The target is a GNAT family N-acetyltransferase from Actinomycetes.

Target sequence: MTTLDLRPARPDDAAALVALRDACARWQLARGVRQWVPGEVTLAVVAAQVAAGEWFVEDHEDHDDHEGRLVAAIRVLDEDPLVWPDRLPAGYLHGFMVDRELSGAGRGEAVLHWAEDEVRRRGHDVVRLDCVATNEVLRAYYAARGYAERGVADRTVAGLAPCLRFEKRLAAAPGDGPAADASP

Starting binder sequence: MTEREKARRVLRLAPEYARRAERDPEALSRLAREFAREVREIGGLEAFARYMRDSGEEVEAARSLLRFSYLN

Predicted complex (target, then binder):
Amino acid sequence: MTTLDLRPARPDDAAALVALRDACARWQLARGVRQWVPGEVTLAVVAAQVAAGEWFVEDHEDHDDHEGRLVAAIRVLDEDPLVWPDRLPAGYLHGFMVDRELSGAGRGEAVLHWAEDEVRRRGHDVVRLDCVATNEVLRAYYAARGYAERGVADRTVAGLAPCLRFEKRLAAAPGDGPAADASP
Amino acid sequence: MTEREKARRVLRLAPEYARRAERDPEALSRLAREFAREVREIGGLEAFARYMRDSGEEVEAARSLLRFSYLN
Repeated sequence: MTTLDLRPARPDDAAALVALRDACARWQLARGVRQWVPGEVTLAVVAAQVAAGEWFVEDHEDHDDHEGRLVAAIRVLDEDPLVWPDRLPAGYLHGFMVDRELSGAGRGEAVLHWAEDEVRRRGHDVVRLDCVATNEVLRAYYAARGYAERGVADRTVAGLAPCLRFEKRLAAAPGDGPAADASP
Repeated sequence: MTEREKARRVLRLAPEYARRAERDPEALSRLAREFAREVREIGGLEAFARYMRDSGEEVEAARSLLRFSYLN
């Protein structure tokens, strides 16, 4: 079985991350989806997030030798205090992006699956994320992948569109093996 | 402390967080998240919003920090 293996972002990935996010934001706007705003996130902000170990990336296999281009990226955090008012130990996913030239149902799902495995490796069995509440495409996408809706976060007081919270309880990985004495 | 007293304390922190972020754009993401943690401690954004109905320096600073803290 071929599994996707994202690597921690390095400082020299920050510009490529900004470029990928802006490309995704422009693609969304061209389709009438209001999820991200181009130019919203600066290089300085992304560089700090990379330094904090928040970003994971997949390098682009580029036949033209365009070094540094990224095919996919995601942020994995241990909290999201703006969107989630509780302190549940969980993995919190943000910035889920794939290069639209490589778009296809398989790449995005592979990235999401990798992130779920990363959350397991951190010792959590819950994954949380959100999307703009009116983004019907992403809402259907996450529901199809086992995420349950957990209500709307009304962010309009901060001038932001409401978002819909999603949560998934992870099954034990096949290699974890159930403990015989852990039965209820 | 009452919910109102806790919320007013958090609101009074906002101008300091905003000034620090203006002076150090590389710290903006971290500072916004720190402020969001303060908001979580009093019941989260929905609870805090009850105390952000009016305008004012503290309210505008809080809005700016909260707007930024979401980067998806």

All structures and binding changes described here are computed predictions, and none has been confirmed by measurement.

The first variant changes the binder's Leu28 to Phe in helix 2 and Met52 to Glu in a loop. Leu28 rests against target Val45, and Met52 against target Val157. Once these replacements are introduced, the predicted interaction weakens. Neither new residue keeps a steady contact, so lost hydrophobic packing is a plausible cause, though either site could be responsible. The starting design remains the parent sequence, the best so far and the basis for the next variant.

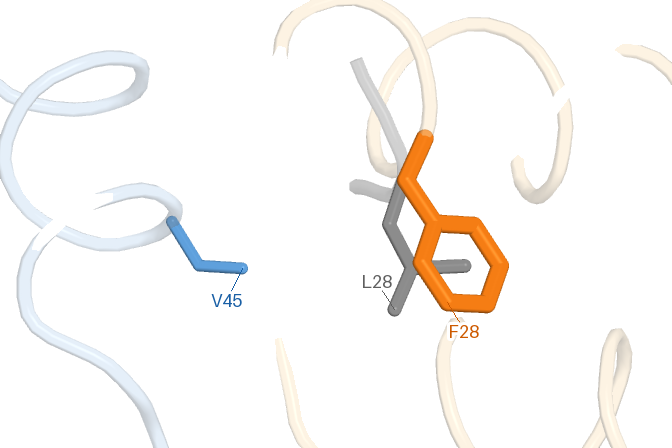
Leu28 to Phe near target Val45, with the old side chain gray, the new one orange and target residues blue. The close-ups each come from a single predicted structure, whose polar contacts are dashed; only those that persist from model to model count as bonds in the text.

Next come Arg33 to Trp in helix 2 and Asn72 to Lys at the binder's C-terminus. Arg33 forms a salt bridge with target Glu54, touches Pro81 and lies near the like-charged Arg75; Asn72 only grazes target Arg21, Trp36, His94 and Gly95. The way I read the prediction, the pair is a non-event for binding, and it is not kept. Trp33 lies along target Leu77 and Glu79 through Pro81, while Lys72 pairs with target Asp130. These gains may offset the lost bridge.

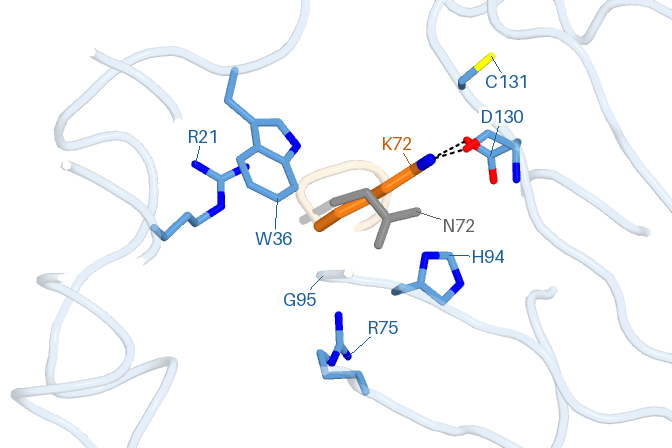
Asn72 to Lys, with target residues including Arg21, His94 and Asp130.

Another variant makes Pro25 to Thr and Arg40 to Lys, both in helix 2. Pro25 has no stable target contact. Arg40 pairs with target Glu79 and lies against Pro81, Pro85 and the like-charged Arg87. The combination is predicted to be unfavorable for binding and is dropped. Thr25 reaches target Ala44, and Lys40 trades the salt bridge for hydrogen bonds to the backbone of target Trp84 and Asp86. These contacts do not reveal which replacement is costly.

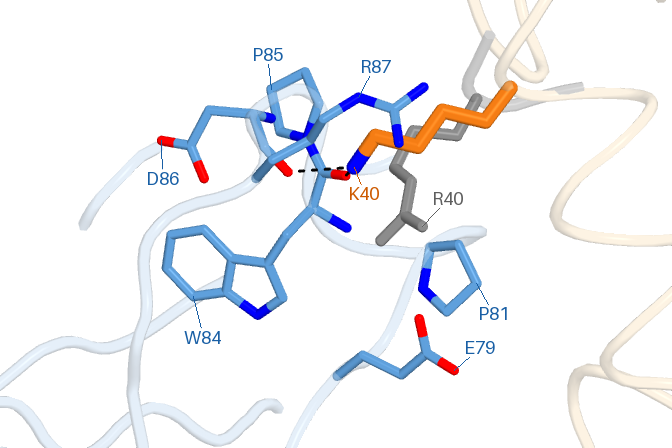
Arg40 to Lys, with target Glu79, Pro81 and Trp84 through Arg87.

Leu45 to Gln in helix 3 is paired with Arg67 to Tyr in helix 4. Leu45 sits against target Leu82 and Val157, while Arg67 hydrogen-bonds to the backbone of target Ala158 and touches Leu160. Against the parent sequence, this variant loses heavily on predicted affinity. The model cannot place the binder reliably, so there are no new contacts to interpret. Putting a polar amide against a hydrophobic patch could contribute, as could losing the arginine.

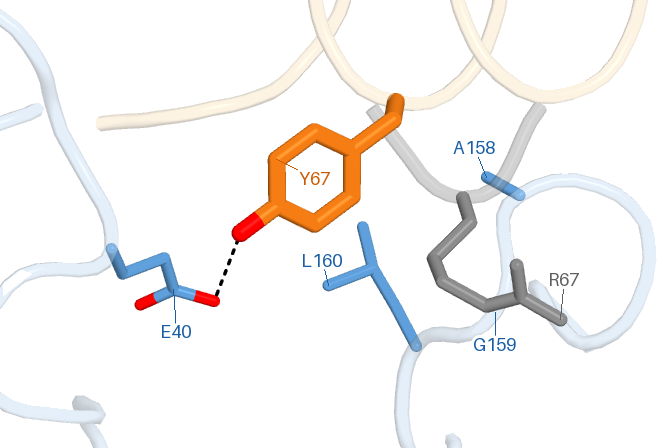
Arg67 to Tyr, with target Glu40, Ala158, Gly159 and Leu160.

Now Arg9 to Glu in helix 1 accompanies Arg40 to Val. Arg9 makes no steady target contact, and Arg40 spans target Glu79, Pro81, Pro85 and Arg87. What this variant does to predicted binding is improve it, so it becomes the parent sequence. Glu9 also stays off the target, while Val40 nestles against target Pro81, Leu82 and Pro85. A compact hydrophobic group may suit the proline rings and remove repulsion from Arg87, making the Glu79 bridge dispensable. A contribution from Glu9 cannot be excluded.

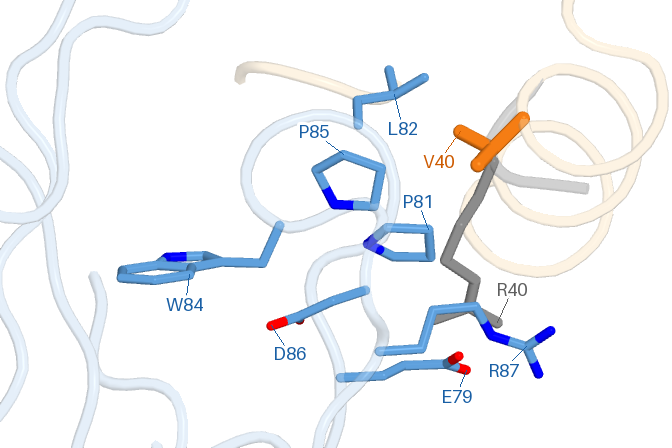
Arg40 to Val, with target residues including Pro81, Leu82, Pro85 and Arg87.

Ala27 to Ser changes a helix 2 residue that has no lasting contact with the target. Note that this replacement is expected to strengthen the complex, and it joins the parent sequence. Ser27 makes no steady contact either, but the binder's Glu26, Ser29 and Arg33 now reach target Ala51, Ala48 and Leu77, respectively, while some packing on target Leu82 and Leu160 disappears. The effect is probably indirect, perhaps a small shift in how the helix sits.

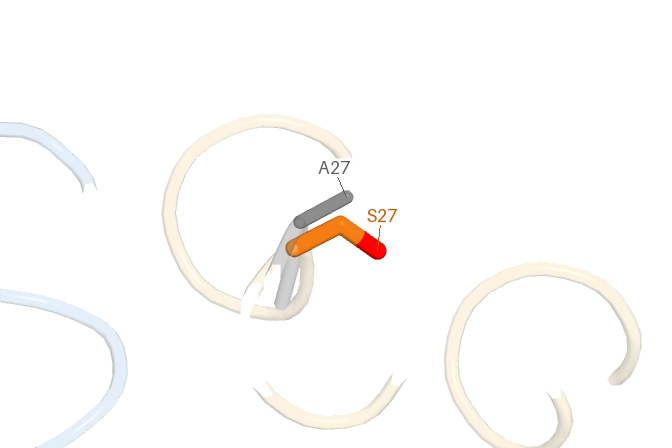
Ala27 to Ser, with no target residue close enough to be drawn.

Also in helix 2, Leu28 to Ala is combined with Arg37 to Lys. Leu28 now only brushes target Val45 and Ala48; Arg37 pairs with target Glu79 and lies against Arg87. Once both are introduced, the modelled interaction weakens sharply, and the variant is discarded. Lys37 keeps the salt bridge, but Ala28 has no steady contact, and the binder's Glu26 and Ser29 lose their packing on the target helix carrying Ala48. Leu28 may support this end of the interface, although the lysine could share the blame.

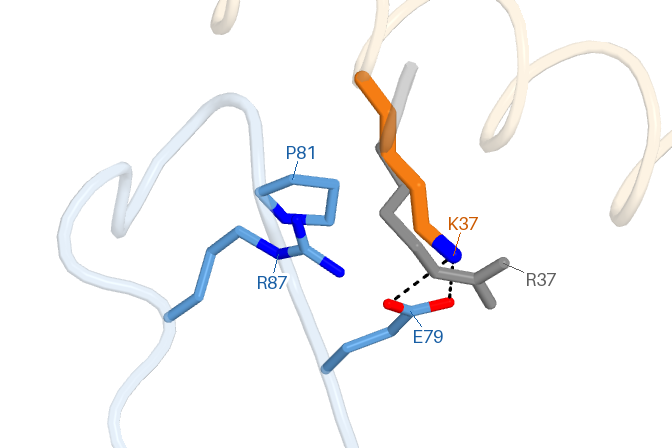
Arg37 to Lys, with target Glu79, Pro81 and Arg87.

The next variant makes Ala21 to Leu in helix 1 and Asn72 to Ser. Ala21 sits off the interface. Asn72 now hydrogen-bonds with target Arg21, Gln49, Arg75 and Gly95 and touches Val41 and Trp55. As I see it, the pair is a predicted non-event for binding, leaving the parent sequence in place. Leu21 stays clear of the target, and Ser72 retains bonds to target Arg21, Arg75 and Gly95. A smaller polar residue seems adequate, perhaps because the backbone does part of the work.

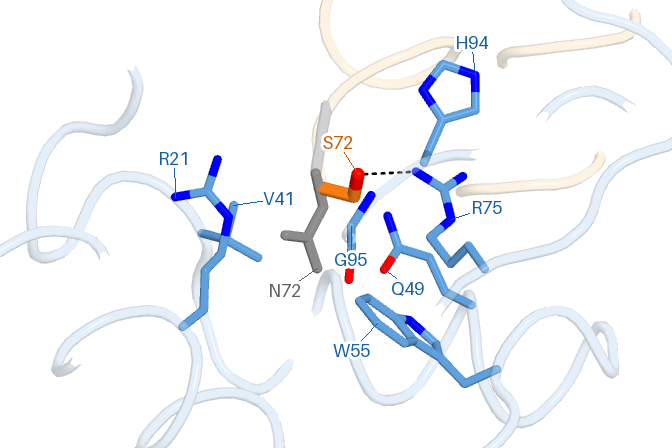
Asn72 to Ser, with target residues including Arg21, Trp55, Arg75 and Gly95.

Leu71 to Pro alters the binder's tail, where the leucine lies against target Glu40 and Val41 and its backbone hydrogen-bonds to target Gln49 and Arg75. This replacement is predicted to be unfavorable for binding and is rejected. Pro71 touches target Arg75 and His94 instead, and those backbone bonds vanish. The binder's Tyr70 and Asn72 also lose bonds to target Arg75 and Arg21, respectively. Proline restricts backbone geometry, so it probably disturbs the neighbors as well as removing the leucine's packing.

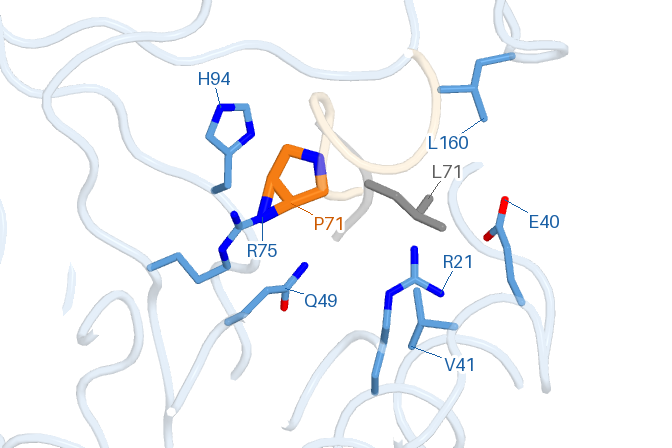
Leu71 to Pro, with target residues including Glu40, Val41, Gln49, Arg75 and His94.

Ser29 to Asp in helix 2 comes with Leu71 to Ala. Ser29 touches target Ala48 and Gln49 and hydrogen-bonds to Glu54, while Leu71 holds the tail against target Glu40 and Val41. Against the parent sequence, the variant loses on computed affinity. Asp29 gains a salt bridge with target Arg75 but brings negative charge close to Glu54, and Ala71 hardly reaches the target. Either repulsion or lost packing could explain the result.

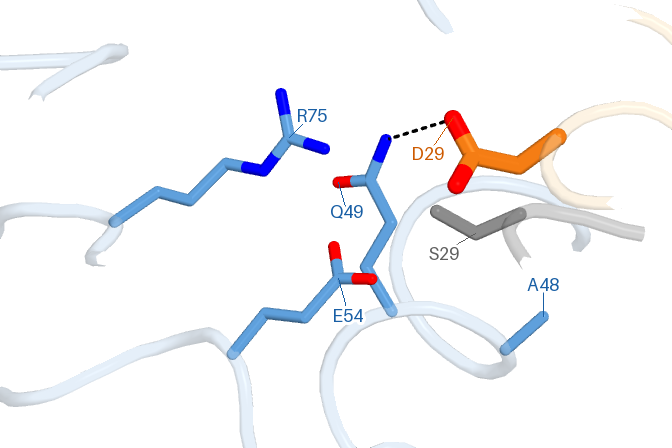
Ser29 to Asp, with target Ala48, Gln49, Glu54 and Arg75.

Phe68 to Trp enlarges a helix 4 side chain that rests on target Val45. What it does to predicted binding is reduce it, so Phe68 stays. Trp68 touches the same valine and finds no new partner. The contacts do not explain the loss, though the larger ring may fit less comfortably.

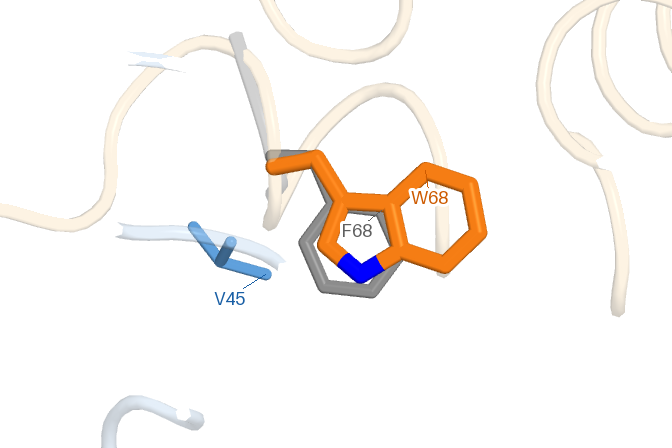
Phe68 to Trp beside target Val45.

Glu41 to Arg reverses the charge of a helix 2 residue that pairs with target Arg87. Note that it is expected to leave the complex about as strong as before, and it is not adopted. Arg41 has no steady target contact. The lost bridge probably contributes little, as is common for exposed ion pairs that compete with water.

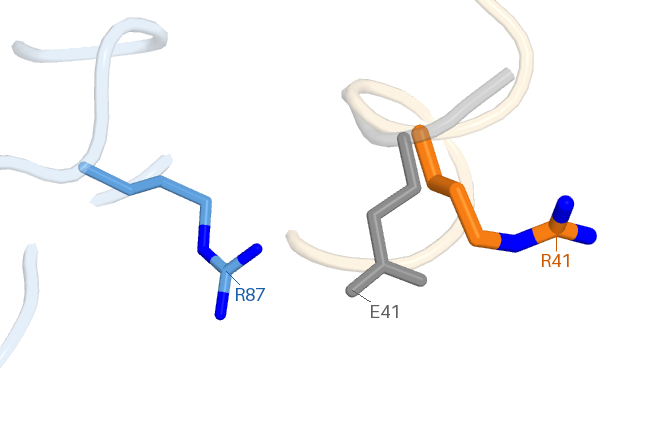
Glu41 to Arg near target Arg87.

Glu41 to Arg returns alongside Ser27 to Ala, changing both the partner of target Arg87 and a residue with no direct contact. Once these are introduced, the predicted interaction weakens, and the parent sequence stands. Neither new residue holds onto the target, and the binder's Arg33 and Leu45 lose target Leu77 and Leu82, respectively. Because Arg41 alone is neutral, the loss points to position 27, consistent with serine's earlier benefit.

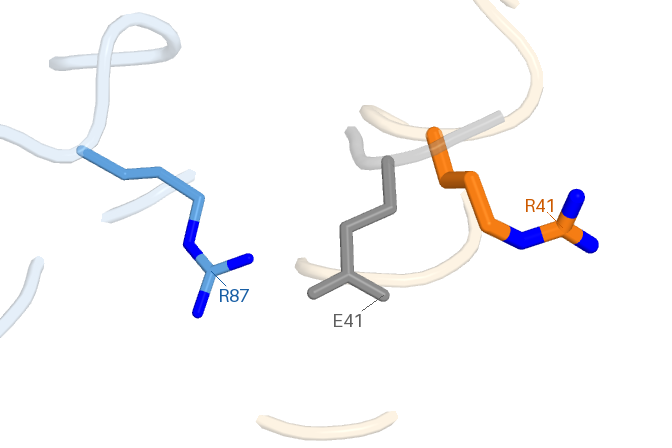
Glu41 to Arg, in the variant also carrying Ser27 to Ala, near target Arg87.

Val40 to Met is tried with Arg63 to Trp in helix 4. Val40 sits on target Pro81 and Pro85, and Arg63 hydrogen-bonds to the backbone of target Val157. To my eye, the prediction shows a large loss for binding, and neither is kept. Met40 shifts to target Leu82 and Pro85, while Trp63 lies on target Val157 and Ala158 without the hydrogen bond. Extra bulk at either site may unseat the binder, whose Ser29 and Ala36 also lose some packing.

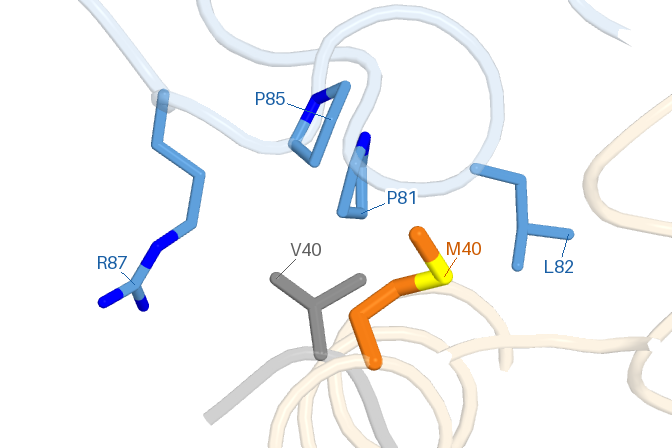
Val40 to Met, with target Pro81, Leu82, Pro85 and Arg87.

Arg67 to His changes a residue that now pairs with target Glu40 and hydrogen-bonds to the backbone of Ala158 and Gly159. The replacement is predicted to be neutral for binding, so Arg67 remains. His67 gives up the salt bridge but keeps the bond to target Ala158 and touches Leu160. Donating a hydrogen bond to this loop may matter more than carrying a charge.

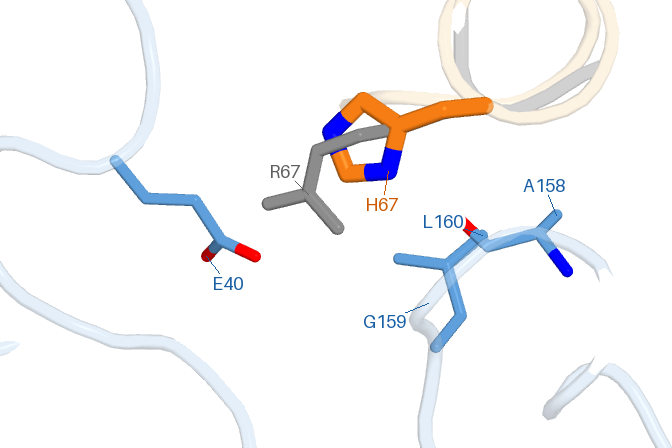
Arg67 to His, with target Glu40, Ala158, Gly159 and Leu160.

Glu26 to Ser shortens a helix 2 side chain that leans on target Ala51. Against the unchanged parent sequence, the variant roughly ties on predicted affinity and is set aside. Ser26 only skims target Ala48 and Ala51, suggesting that this peripheral contact adds little.

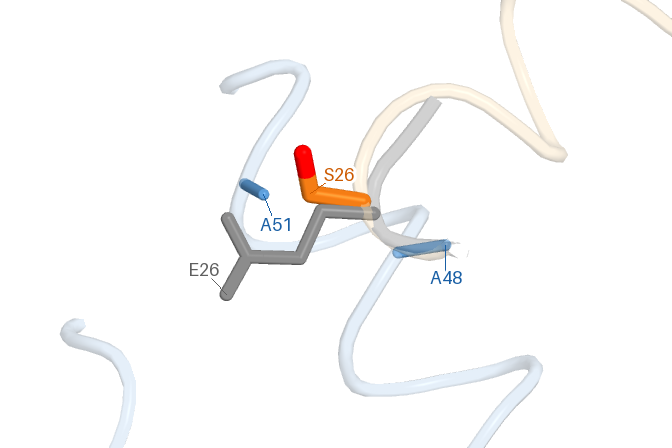
Glu26 to Ser, with target Ala48 and Ala51.

Arg37 to Phe and Arg67 to Val replace the partners of target Glu79 and Glu40, respectively. What this variant does to computed binding is reduce it greatly, and it is abandoned. Phe37 lies against target Glu79, Pro81 and Arg87, and Val67 touches only target Ala158. Both salt bridges and the bonds to the target's loop backbone are gone. Nonpolar side chains probably serve these polar partners poorly, though the two effects cannot be separated.

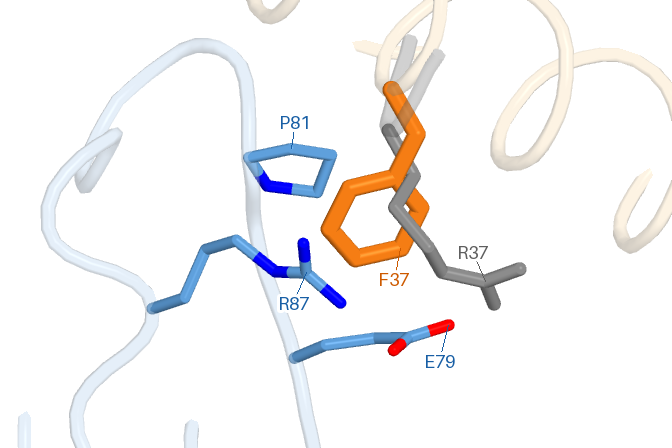
Arg37 to Phe, with target Glu79, Pro81 and Arg87.

Val40 to Ile is combined with Asn72 to Ser. Val40 covers target Pro81 and Pro85, and Asn72 bonds with target Arg21, Gln49, Arg75 and Gly95. Note that the pair is expected to leave the complex essentially unchanged, so the parent sequence is retained. Ile40 covers the same prolines, and Ser72 again keeps most of the polar partners. Both appear to be tolerable conservative substitutes.

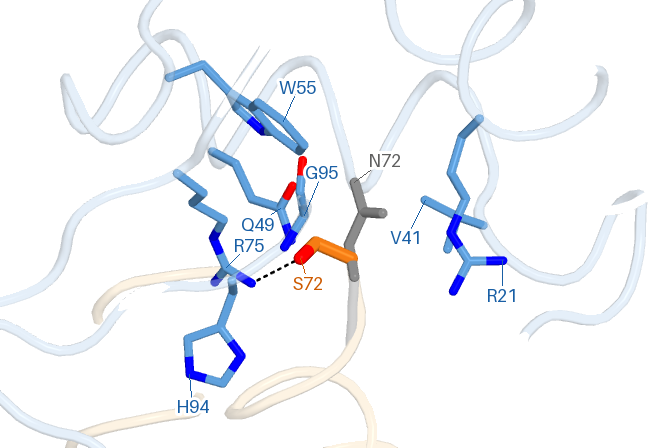
Asn72 to Ser, in the variant also carrying Val40 to Ile, with target residues including Arg21, Trp55, Arg75 and Gly95.

The best design overall carries Arg9 to Glu, Ala27 to Ser and Arg40 to Val. Its interface is modelled with confidence, and it is predicted to bind far better than the starting design.

Final binder sequence: MTEREKAREVLRLAPEYARRAERDPESLSRLAREFAREVVEIGGLEAFARYMRDSGEEVEAARSLLRFSYLN

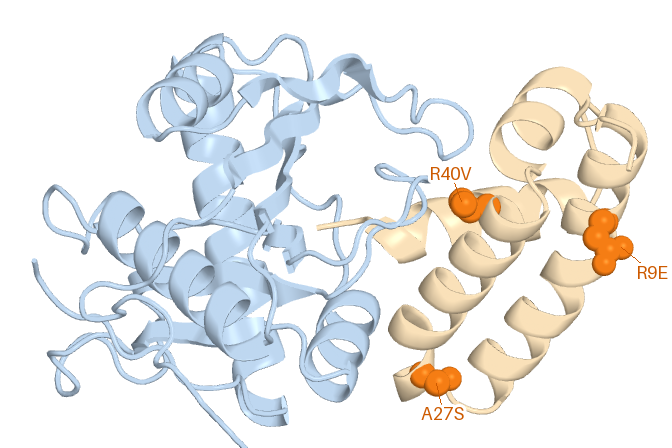
The whole final complex, with the target pale blue, the binder pale orange and the side chains that differ from the start as orange spheres.

Along the binder's helix 2, the predictions favor a compact, branched hydrophobic residue, Val or Ile, at position 40 against target Pro81 and Pro85. They also favor Ser at position 27, apparently for an indirect reason. The best design keeps Leu28, a neutral Ser29 beside target Glu54, and Arg37 paired with target Glu79, although these were only changed together with other residues.

Elsewhere, the binder's Leu45, Phe48, Ala49, Met52 and Leu66 cover target Leu82 and Val157, and Phe suits position 68 better than Trp against target Val45. Arg63 and either Arg or His at position 67 supply hydrogen bonds to the backbone of the target's Val157 to Gly159 loop. The binder's Tyr70, never varied, packs extensively and bonds to target Asp130 and Arg155. The tail appears to need Leu71 for both packing and backbone bonds, followed by a polar residue such as Asn or Ser.

Binder positions 26 and 41 look forgiving. The predictions argue against proline at 71 and tryptophan at 68 and, less certainly, against an acid beside target Glu54, charged or polar groups on the Leu82 and Val157 patch, and trading the hydrogen bonds of binder arginines 37, 63 and 67 for nonpolar contact.